# Reading a Minibinder Interface on a Bacteroidota Periplasmic-Binding-Fold Protein

The target was a type 1 periplasmic binding fold superfamily protein from Bacteroidota, and the sequence used may be only one domain of it. The binder was a minibinder of 87 residues.

Target sequence: MNKKLNRLLVIGLVAASVITACKKDKDLVPVPQPVENEPEVITTMKLMFVDSSNASNVYYATFRDPDGDGGTSFDIFDTIILQPNKTWYTSILLLNETVSPIDTVSNDVLEEANDHKFCFTPAGVSATVQITDLDGNGLPVGLQSKWRTSGTGSGTMQVELRHQPGTKDGTCTSGETDISVVFPTKIQ

Starting binder sequence: MKVIASFSRDFEDVIFEAKASSLEEALEKVYDYLKEQGDEDLEEFKEFMENRKKIENFIKNLDDDVVFRIYVPLTSGTLTLEVIKGA

Predicted complex (target, then binder):
């Protein structure tokens, strides 16, 4: 019977937030609501692009806001810079650097794949994105993708993680945003 | 084609791994493993297997050297399938 209970705890992430009475020992509950009311703290989104024709040709773009608390300063906000006329195998790393050890949030996305989707919106650049990973229902996730860059130009790429429990259908129309970064983007 | 199936708790604790040369072979090995483990994981895996045609169609459109991944959350852990079409 403990497996049914574990399944309820996993599926009932919302219910688990209500019973976060498992904080430390027993009934020491100074502030139970902040865990669930704090969006998953994501300080860092790091993109890695690997040239499909040359595995040694690797580029990165990072967004990092170490405070995460609404301070206006981020300390890293890269421009995505990619060569034209290439295919890129792309992966996303999400971190919470406010804790020690650093929490790799993208692992949580993988474990909750049925409830999460990345959404990619290019503007003003000749780039397309094909997601290359699926969840347990055969719907796209986006921790991995294949990008195609065509002509040169400058614009943006919005990379958004959406949380879509119970409503995921392969589109970006439902749920709430966990993080959204509009990367300046240059194909040159 | 190469397929690697792995089942892990907390992503880092891999407790089962199987290599296969087809999606069908990989799914059969996972089925046999889960049959010995727990009813909830096996039933959830059976539900996932209903998506096989959708997955096969998705793989059909990938480049031969792309690593394609499927993340299957189950009650006791996460099943990951890694597929390389490769010649």

The structures and outcomes here were all computed by a prediction model; none has been tested in an experiment.

In the starting design, the binder's third strand ran beside the target segment from Thr132 to Gly136. Binder Arg69 and Tyr71 made backbone hydrogen bonds there, while the Tyr71 side chain lay against target Leu110, Ala113, Asp133, Val141 and Leu143. The binder's second helix covered the neighboring loop, with Phe48, Asn51 and Lys54 meeting target residues Gly136 to Gly138. In a binder loop, Asp63 paired with target Lys146 and Asp65 reached target Tyr89. At the other edge, binder Phe11 rested on target Asn107 and Leu110, close to Glu111.

Each trial started from the best design so far, and its mutations were kept only if the prediction improved.

## Trial 1: Q37D + R69I + S76D

These mutations fell in helix 1, strand 3 and a loop. The affinity of the Q37D + R69I + S76D variant, set against the starting design, was predicted to come out far behind, so the start remained the best design so far.

Arg69 had hydrogen-bonded to target Gln144. Ile69 kept the backbone pairing with Thr132 and Leu134 and still touched Gln144, but lost that side-chain bond, probably because isoleucine has no polar group to offer. Asp76 gained contact with target Lys26, and Asp37 only grazed Lys4. The binder also shifted, and Phe11 came away from target Leu110. With three mutations made together, the blame cannot be divided.

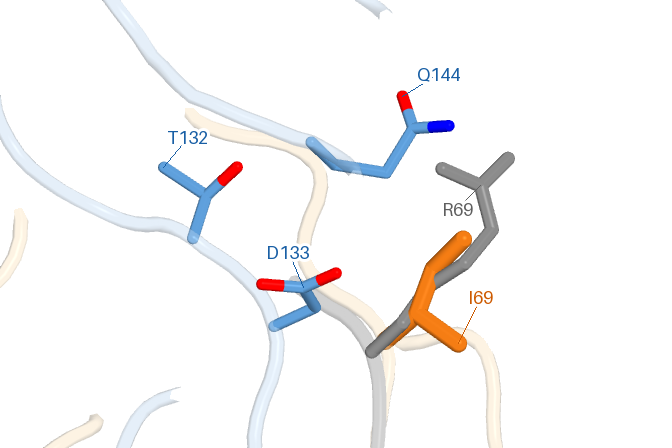
R69I from trial 1, with the old side chain in gray, the new one in orange and target residues Thr132, Asp133 and Gln144 in blue. In every panel, a dashed line is a polar contact in that particular model; the text counts only contacts that most of the models share.

## Trial 2: I70V

Residue 70 sits in strand 3, facing target Leu134. Variant I70V was annotated as affinity-enhancing by the prediction, a plain gain, and it became the best design so far.

Isoleucine had packed against Leu134, and valine did the same with a slightly smaller side chain. Both are nonpolar, which suits a leucine neighbor. The listed contacts were unchanged, however, so they do not explain the gain.

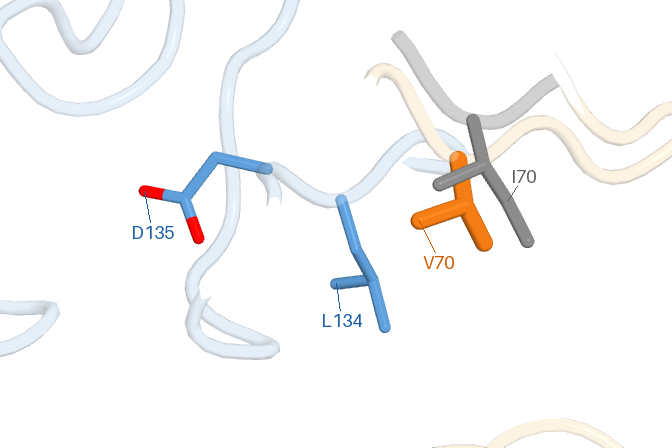
I70V in strand 3, with target residues Leu134 and Asp135.

## Trial 3: R69I + V72M + P73D

All three mutations were in strand 3. After R69I + V72M + P73D, the affinity for the target was predicted to be much lower, and the I70V design stayed in place.

Before the change, Arg69 bonded to target Gln144, Val72 lay on Gly136, and Pro73 touched Glu111 and Asn114. The model could not place the variant reliably, so its new contacts cannot be read. One plausible contributor is Asp73, which would bring a negative charge toward the target's negative Glu111. The trial did not separate that from the other two changes.

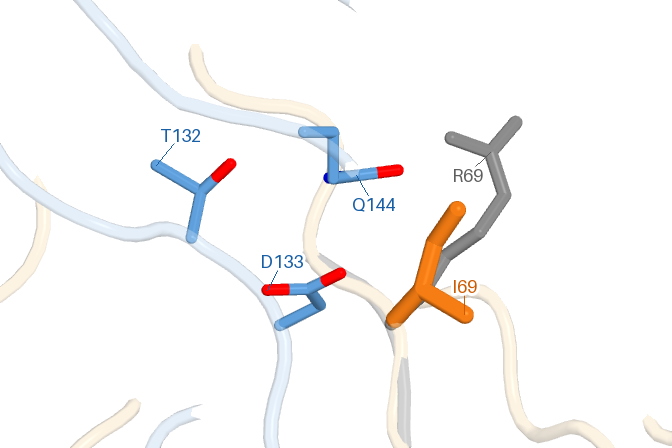
R69I from trial 3, with the variant laid onto the earlier design's pose and target residues Thr132, Asp133 and Gln144 drawn.

## Trial 4: F11I

Residue 11 lies in a binder loop beside the target helix that carries Asn107, Leu110 and Glu111. The mutant F11I was classified, by prediction, as affinity-neutral. It was not carried forward.

In the best design so far, Phe11 had only light contact with Glu111. Ile11 packed against all three helix residues and made a backbone hydrogen bond to Glu111. Those extra contacts brought no predicted gain, and the contact list does not say why. At the least, an aromatic ring did not seem essential here.

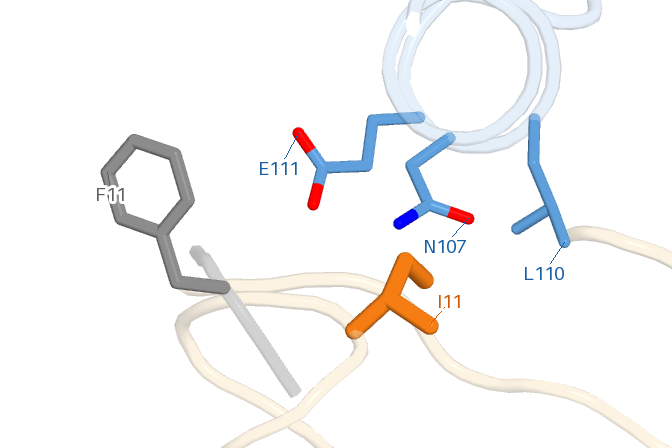
F11I, with the old binder laid onto the new pose and target residues Asn107, Leu110 and Glu111 drawn.

## Trial 5: D63N + V66T + R69Q

Two of these mutations were in the loop before strand 3, and the third was in the strand itself. The affinity of the D63N + V66T + R69Q variant, set against the best design so far, was predicted to come out far behind. The best design was unchanged.

Asp63 had formed a salt bridge with target Lys146, which neutral Asn63 could not replace. Thr66 lost Val66's contact with target Thr132, and Gln69 merely brushed Gln144. The binder moved as well, giving up contacts from Asp65 to Tyr89, Val67 to Gln144 and Val72 to Gly136. The lost charge pair is a reasonable suspect, but this trial could not single it out.

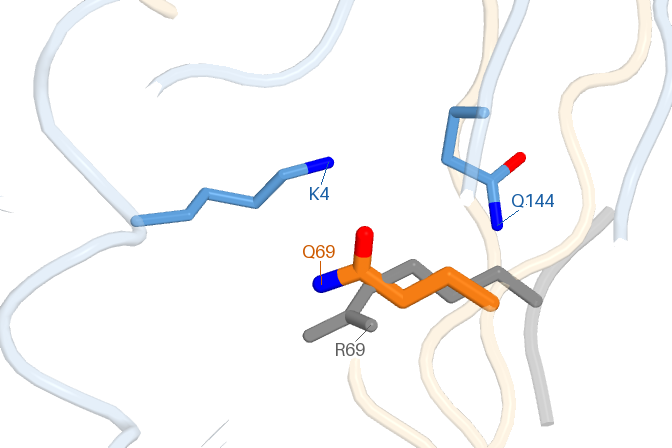
R69Q from trial 5, with the old binder laid onto the new pose and target residues Lys4 and Gln144 drawn.

## Trial 6: D63N

This was the loop mutation at residue 63 on its own. Variant D63N was annotated as strongly affinity-lowering by the prediction, and it was set aside.

Asparagine is close to aspartate in size but carries no charge. The salt bridge to target Lys146 disappeared, leaving a slight touch. The binder also shifted, losing the Val67 backbone bond to Gln144 and the contact between Tyr71 and Leu143. Because nothing else was mutated, the large predicted loss can be assigned to this substitution, most likely through the missing negative charge.

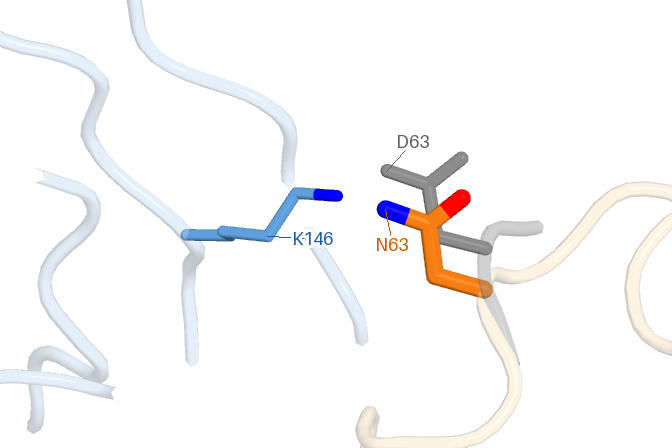
D63N, with target residue Lys146.

## Trial 7: N51K + V66F + Y71R

These mutations were spread over helix 2, the following loop and strand 3. After N51K + V66F + Y71R, the affinity for the target was predicted to be much lower, and the best design so far held.

Asn51 had bonded to the backbone of target Gly136, Val66 had touched Thr132, and Tyr71 had filled a largely nonpolar site while hydrogen-bonding to Asp133. No trustworthy position emerged for the variant. Arginine's charge may fit poorly among Leu110, Ala113, Val141 and Leu143, although the other two mutations could have contributed.

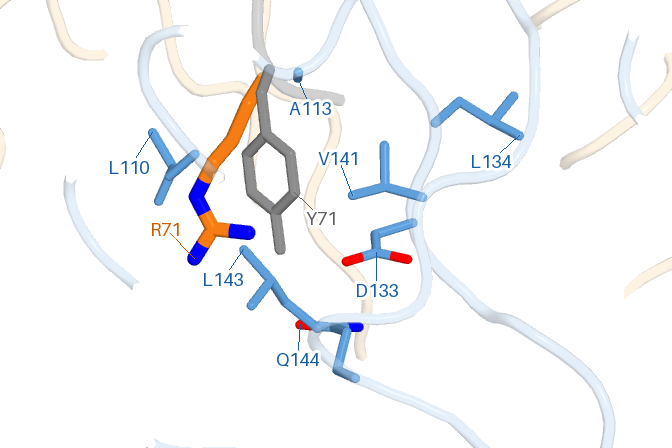
Y71R from trial 7, laid onto the earlier design's pose, with target residues Leu110, Ala113, Asp133, Leu134, Val141, Leu143 and Gln144.

## Trial 8: D10I

Residue 10 is in the loop next to Phe11. The mutant D10I was classified, by prediction, as affinity-reducing, a plain loss, and was not kept.

Asp10 had lightly touched target Leu5 and Glu111, the latter a like charge. Removing that repulsion might have looked helpful. Instead the binder shifted, and Ile10 skimmed Lys3, Leu5 and Arg7. A nonpolar side chain probably gains little beside those two positive residues.

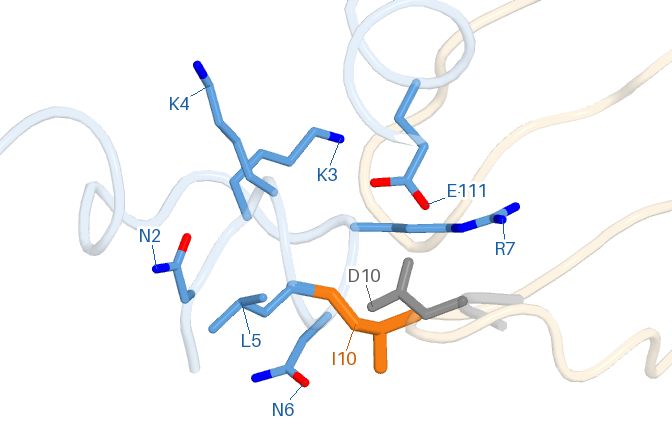
D10I, with target residues Asn2, Lys3, Lys4, Leu5, Asn6, Arg7 and Glu111.

## Trial 9: D65S + Y71R + T78S

These mutations were in a loop, strand 3 and strand 4. The affinity of the D65S + Y71R + T78S variant, set against the best design so far, was predicted to come out far behind. Nothing was carried forward.

Asp65 had bonded to target Tyr89, Tyr71 had occupied its site around Leu110 and Asp133, and Thr78 had made slight contact with Leu110 and Glu111. The model again gave no dependable arrangement. Arginine at 71 is a likely contributor, for the same reason of charge in a mostly nonpolar site, but it was not tested alone.

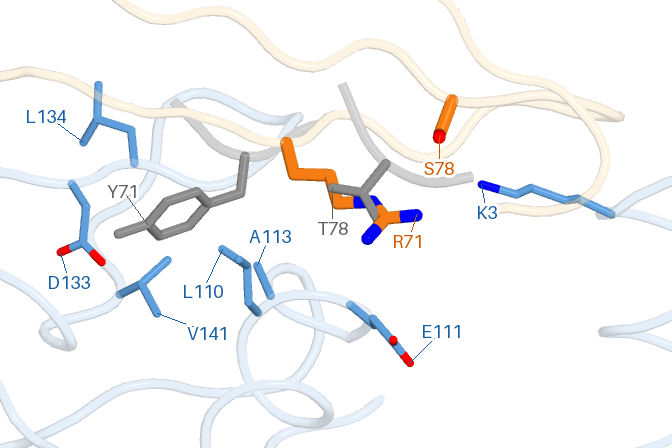
Y71R and T78S, with target residues Lys3, Leu110, Glu111, Ala113, Asp133, Leu134 and Val141.

## Trial 10: F11A + R69G + P73F

One mutation was in the loop near the target helix, and two were in strand 3. Variant F11A + R69G + P73F was annotated as strongly affinity-lowering by the prediction, so the best design so far remained.

Phe11 had grazed Glu111, Arg69 had bonded to Gln144, and Pro73 had touched Glu111 and Asn114. The variant's placement was too uncertain to interpret. Alanine and glycine both remove side-chain bulk, and glycine also removes arginine's polar reach, which may have weakened the interface. The share of each mutation is unknown.

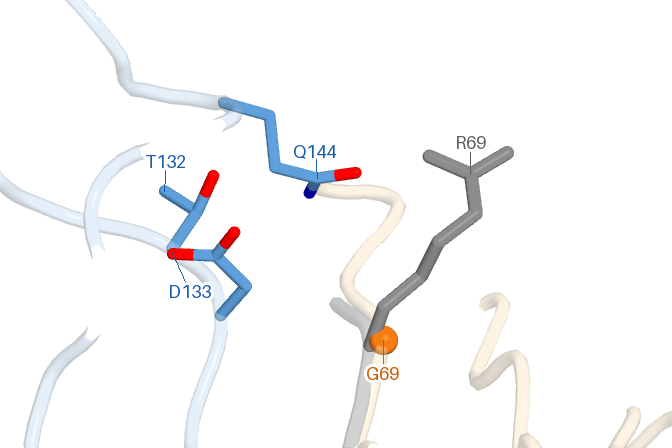
R69G, laid onto the earlier design's pose, with target residues Thr132, Asp133 and Gln144.

## Trial 11: F48L + F68D + Y71M

The first mutation was in helix 2 and the others in strand 3. After F48L + F68D + Y71M, the affinity for the target was predicted to be much lower, and the variant was dropped.

Phe48 had rested on target Gly136, Phe68 on Thr132 and Leu134, and Tyr71 in its larger site. The model lost confidence in where the variant sat. Asp68 would bring a charge toward nonpolar Leu134, a plausible problem, but three aromatic residues had vanished at once.

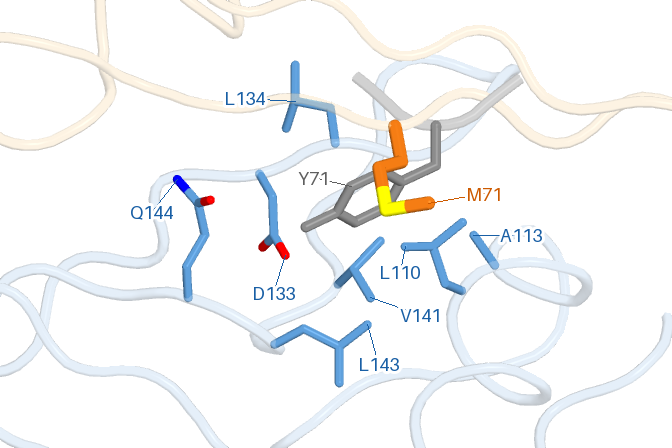
Y71M, laid onto the earlier design's pose, with target residues Leu110, Ala113, Asp133, Leu134, Val141, Leu143 and Gln144.

## Trial 12: F7L + S8F + N51K

Two mutations were in strand 1 and one was in helix 2. The mutant F7L + S8F + N51K was classified, by prediction, as affinity-reducing, a plain loss. The best design so far did not change.

Residue 7 had no steady target contact before or after. Phe8 newly brushed Leu110 and Glu111. Lys51 bonded to target Asn137 but lost asparagine's bond to the Gly136 backbone, and Val70 lost its packing on Leu134. The exchange at residue 51 may have cost something, but the trial did not isolate it.

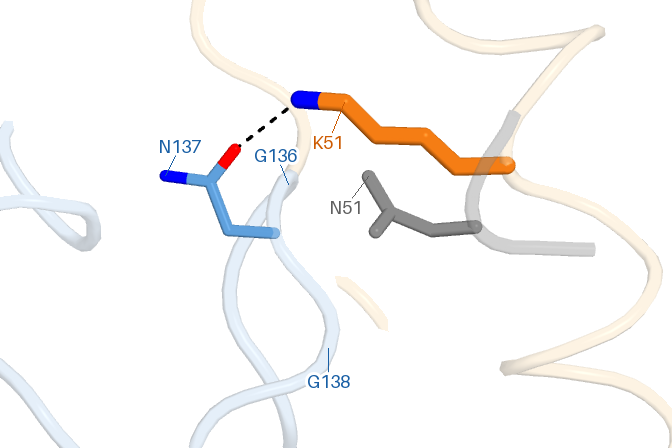
N51K, with target residues Gly136, Asn137 and Gly138.

## Trial 13: Y71I

Here the central strand 3 position was changed alone. The affinity of the Y71I variant, set against the best design so far, was predicted to come out far behind, and tyrosine stayed.

Ile71 kept the backbone bonds to Leu134 and Gly136 and still packed on Leu110, Ala113 and Asp133. It lost contact with Val141 and Leu143, and the side-chain bond to Asp133. Arg69 formed a new salt bridge with Asp133, but Val70 lost Leu134. Isoleucine is nonpolar yet lacks both the ring and the hydroxyl, which probably explains much of the loss.

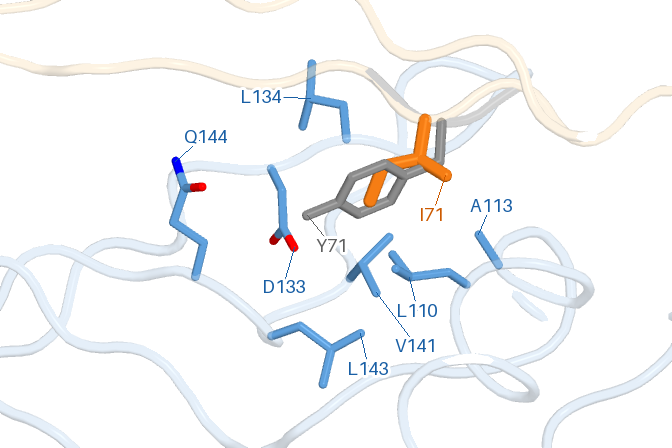
Y71I, with target residues Leu110, Ala113, Asp133, Leu134, Val141, Leu143 and Gln144.

## Trial 14: F11L + V66T + F68V

These mutations covered two loops and the start of strand 3. Variant F11L + V66T + F68V was annotated as affinity-enhancing by the prediction, a plain gain. All three were carried forward on top of I70V as the best design so far.

Leu11 packed against target Asn107, Leu110 and Glu111, where Phe11 had barely reached Glu111. Thr66 kept its contact with Thr132 and added a hydrogen bond to Lys146, consistent with its polar side chain. Val68 lost most of phenylalanine's contact, while binder Ile55 and Leu62 gained contact with Leu134 and Gln130. The Val67 bond to Gln144 was lost. The gain belongs to the set, not to any one member.

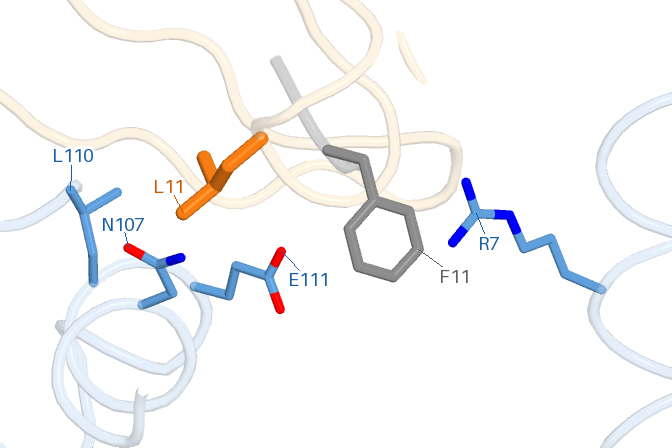
F11L, with target residues Arg7, Asn107, Leu110 and Glu111.

## Trial 15: E40K

Residue 40 is in helix 2. After E40K, the affinity for the target was predicted to be about the same, and glutamate was retained.

Neither side chain made steady contact with the target. Reversing the charge at a position away from the interface would be expected to matter little.

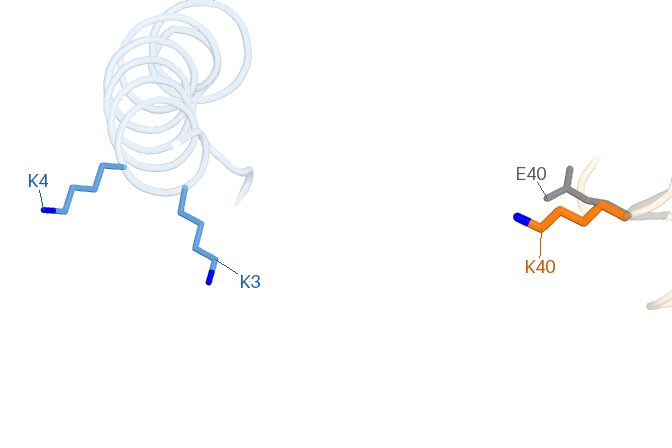
E40K, with target residues Lys3 and Lys4.

## Trial 16: T75H

Residue 75 is in the loop after strand 3. The mutant T75H was classified, by prediction, as affinity-neutral, and it was not adopted.

Thr75 had only skimmed target Lys4, and His75 made no steady contact. So little was at stake there that the flat result is unsurprising.

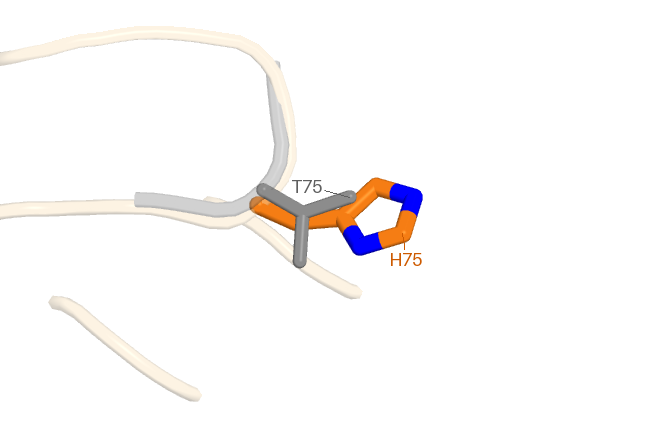
T75H, with the old binder laid onto the new pose and no target residue close enough to be drawn.

## Trial 17: Y71Q

This trial returned to strand 3 with a polar side chain that has no ring. The affinity of the Y71Q variant, set against the best design so far, was predicted to come out behind, a plain loss, and tyrosine stayed again.

Gln71 kept the backbone bonds to Leu134 and Gly136, but its side chain packed only on Leu110. Contacts with Ala113, Asp133, Val141 and Leu143 were gone. Polarity alone evidently did not replace an aromatic ring carrying a hydroxyl. The contacts do not explain why glutamine fared less badly than isoleucine, which had kept more of them.

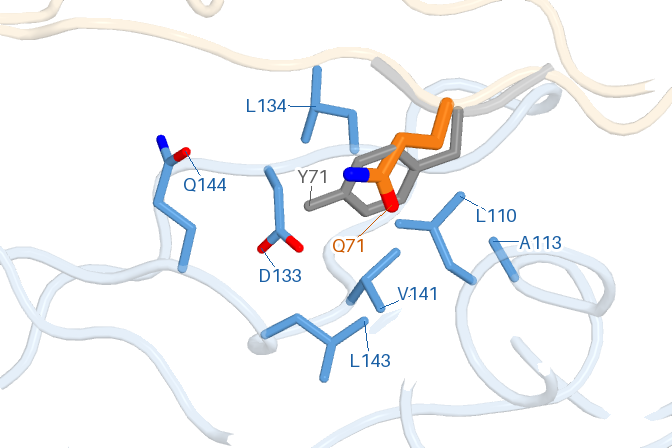
Y71Q, with target residues Leu110, Ala113, Asp133, Leu134, Val141, Leu143 and Gln144.

## Trial 18: D65Y + V70F + G77E

These mutations were in a loop, strand 3 and strand 4. Variant D65Y + V70F + G77E was annotated as strongly affinity-lowering by the prediction, and none was kept.

In the best design so far, Asp65 made a backbone bond to target Tyr89 and a salt bridge with Lys146. Tyr65 only brushed Tyr89, and, being uncharged, could not keep the salt bridge. Phe70 still packed on Leu134, and residue 77 had no steady contact either way. Contacts from Leu11 to Glu111, Ile55 to Leu134 and Thr66 to Thr132 also disappeared. The lost charge is a likely contributor, not an isolated cause.

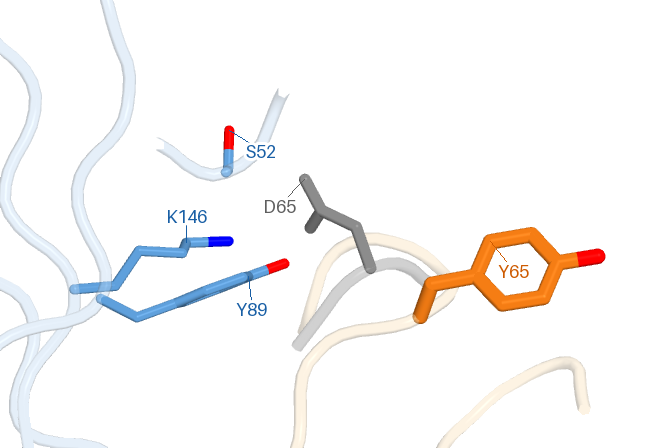
D65Y, with target residues Ser52, Tyr89 and Lys146.

## The design that came through

The overall best was the trial 14 design, which combined F11L, V66T, F68V and I70V. It was predicted to bind far better than the start, with a confidently modelled interface.

Final binder sequence: MKVIASFSRDLEDVIFEAKASSLEEALEKVYDYLKEQGDEDLEEFKEFMENRKKIENFIKNLDDDTVVRVYVPLTSGTLTLEVIKGA

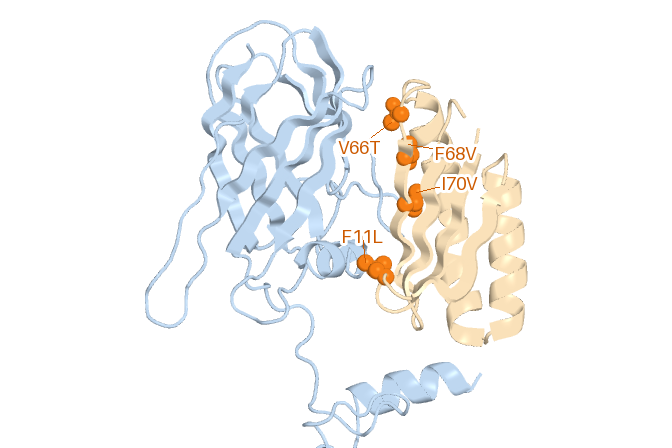
The whole final complex, with the target in pale blue, the binder in pale orange and the side chains that differ from the start as orange spheres.

## What this target wants from a binder

The predictions favor tyrosine at binder position 71 most clearly. It combines an aromatic surface for target Leu110, Ala113, Val141 and Leu143 with a hydrogen bond to Asp133. Isoleucine and glutamine each lost ground alone, and arginine and methionine appeared only in losing combinations.

They also favor a negative charge at position 63, facing target Lys146: even the close substitute asparagine was costly. Aspartate at 65 appears useful beside the same lysine, though both replacements came with other changes. At position 10, aspartate was favored over isoleucine despite the nearby Glu111.

Position 70 suits a modest nonpolar side chain against Leu134, with valine favored over isoleucine. Position 11 tolerated isoleucine, and leucine belonged to a winning set, as did threonine at 66 and valine at 68. Arginine at 69 and asparagine at 51 are sensible to keep for their polar contacts, but neither was tested alone.

What the predictions advise against is giving up the charge facing Lys146 or replacing the tyrosine at the center of strand 3. Changes at positions 40 and 75, away from steady contact, offered no predicted benefit.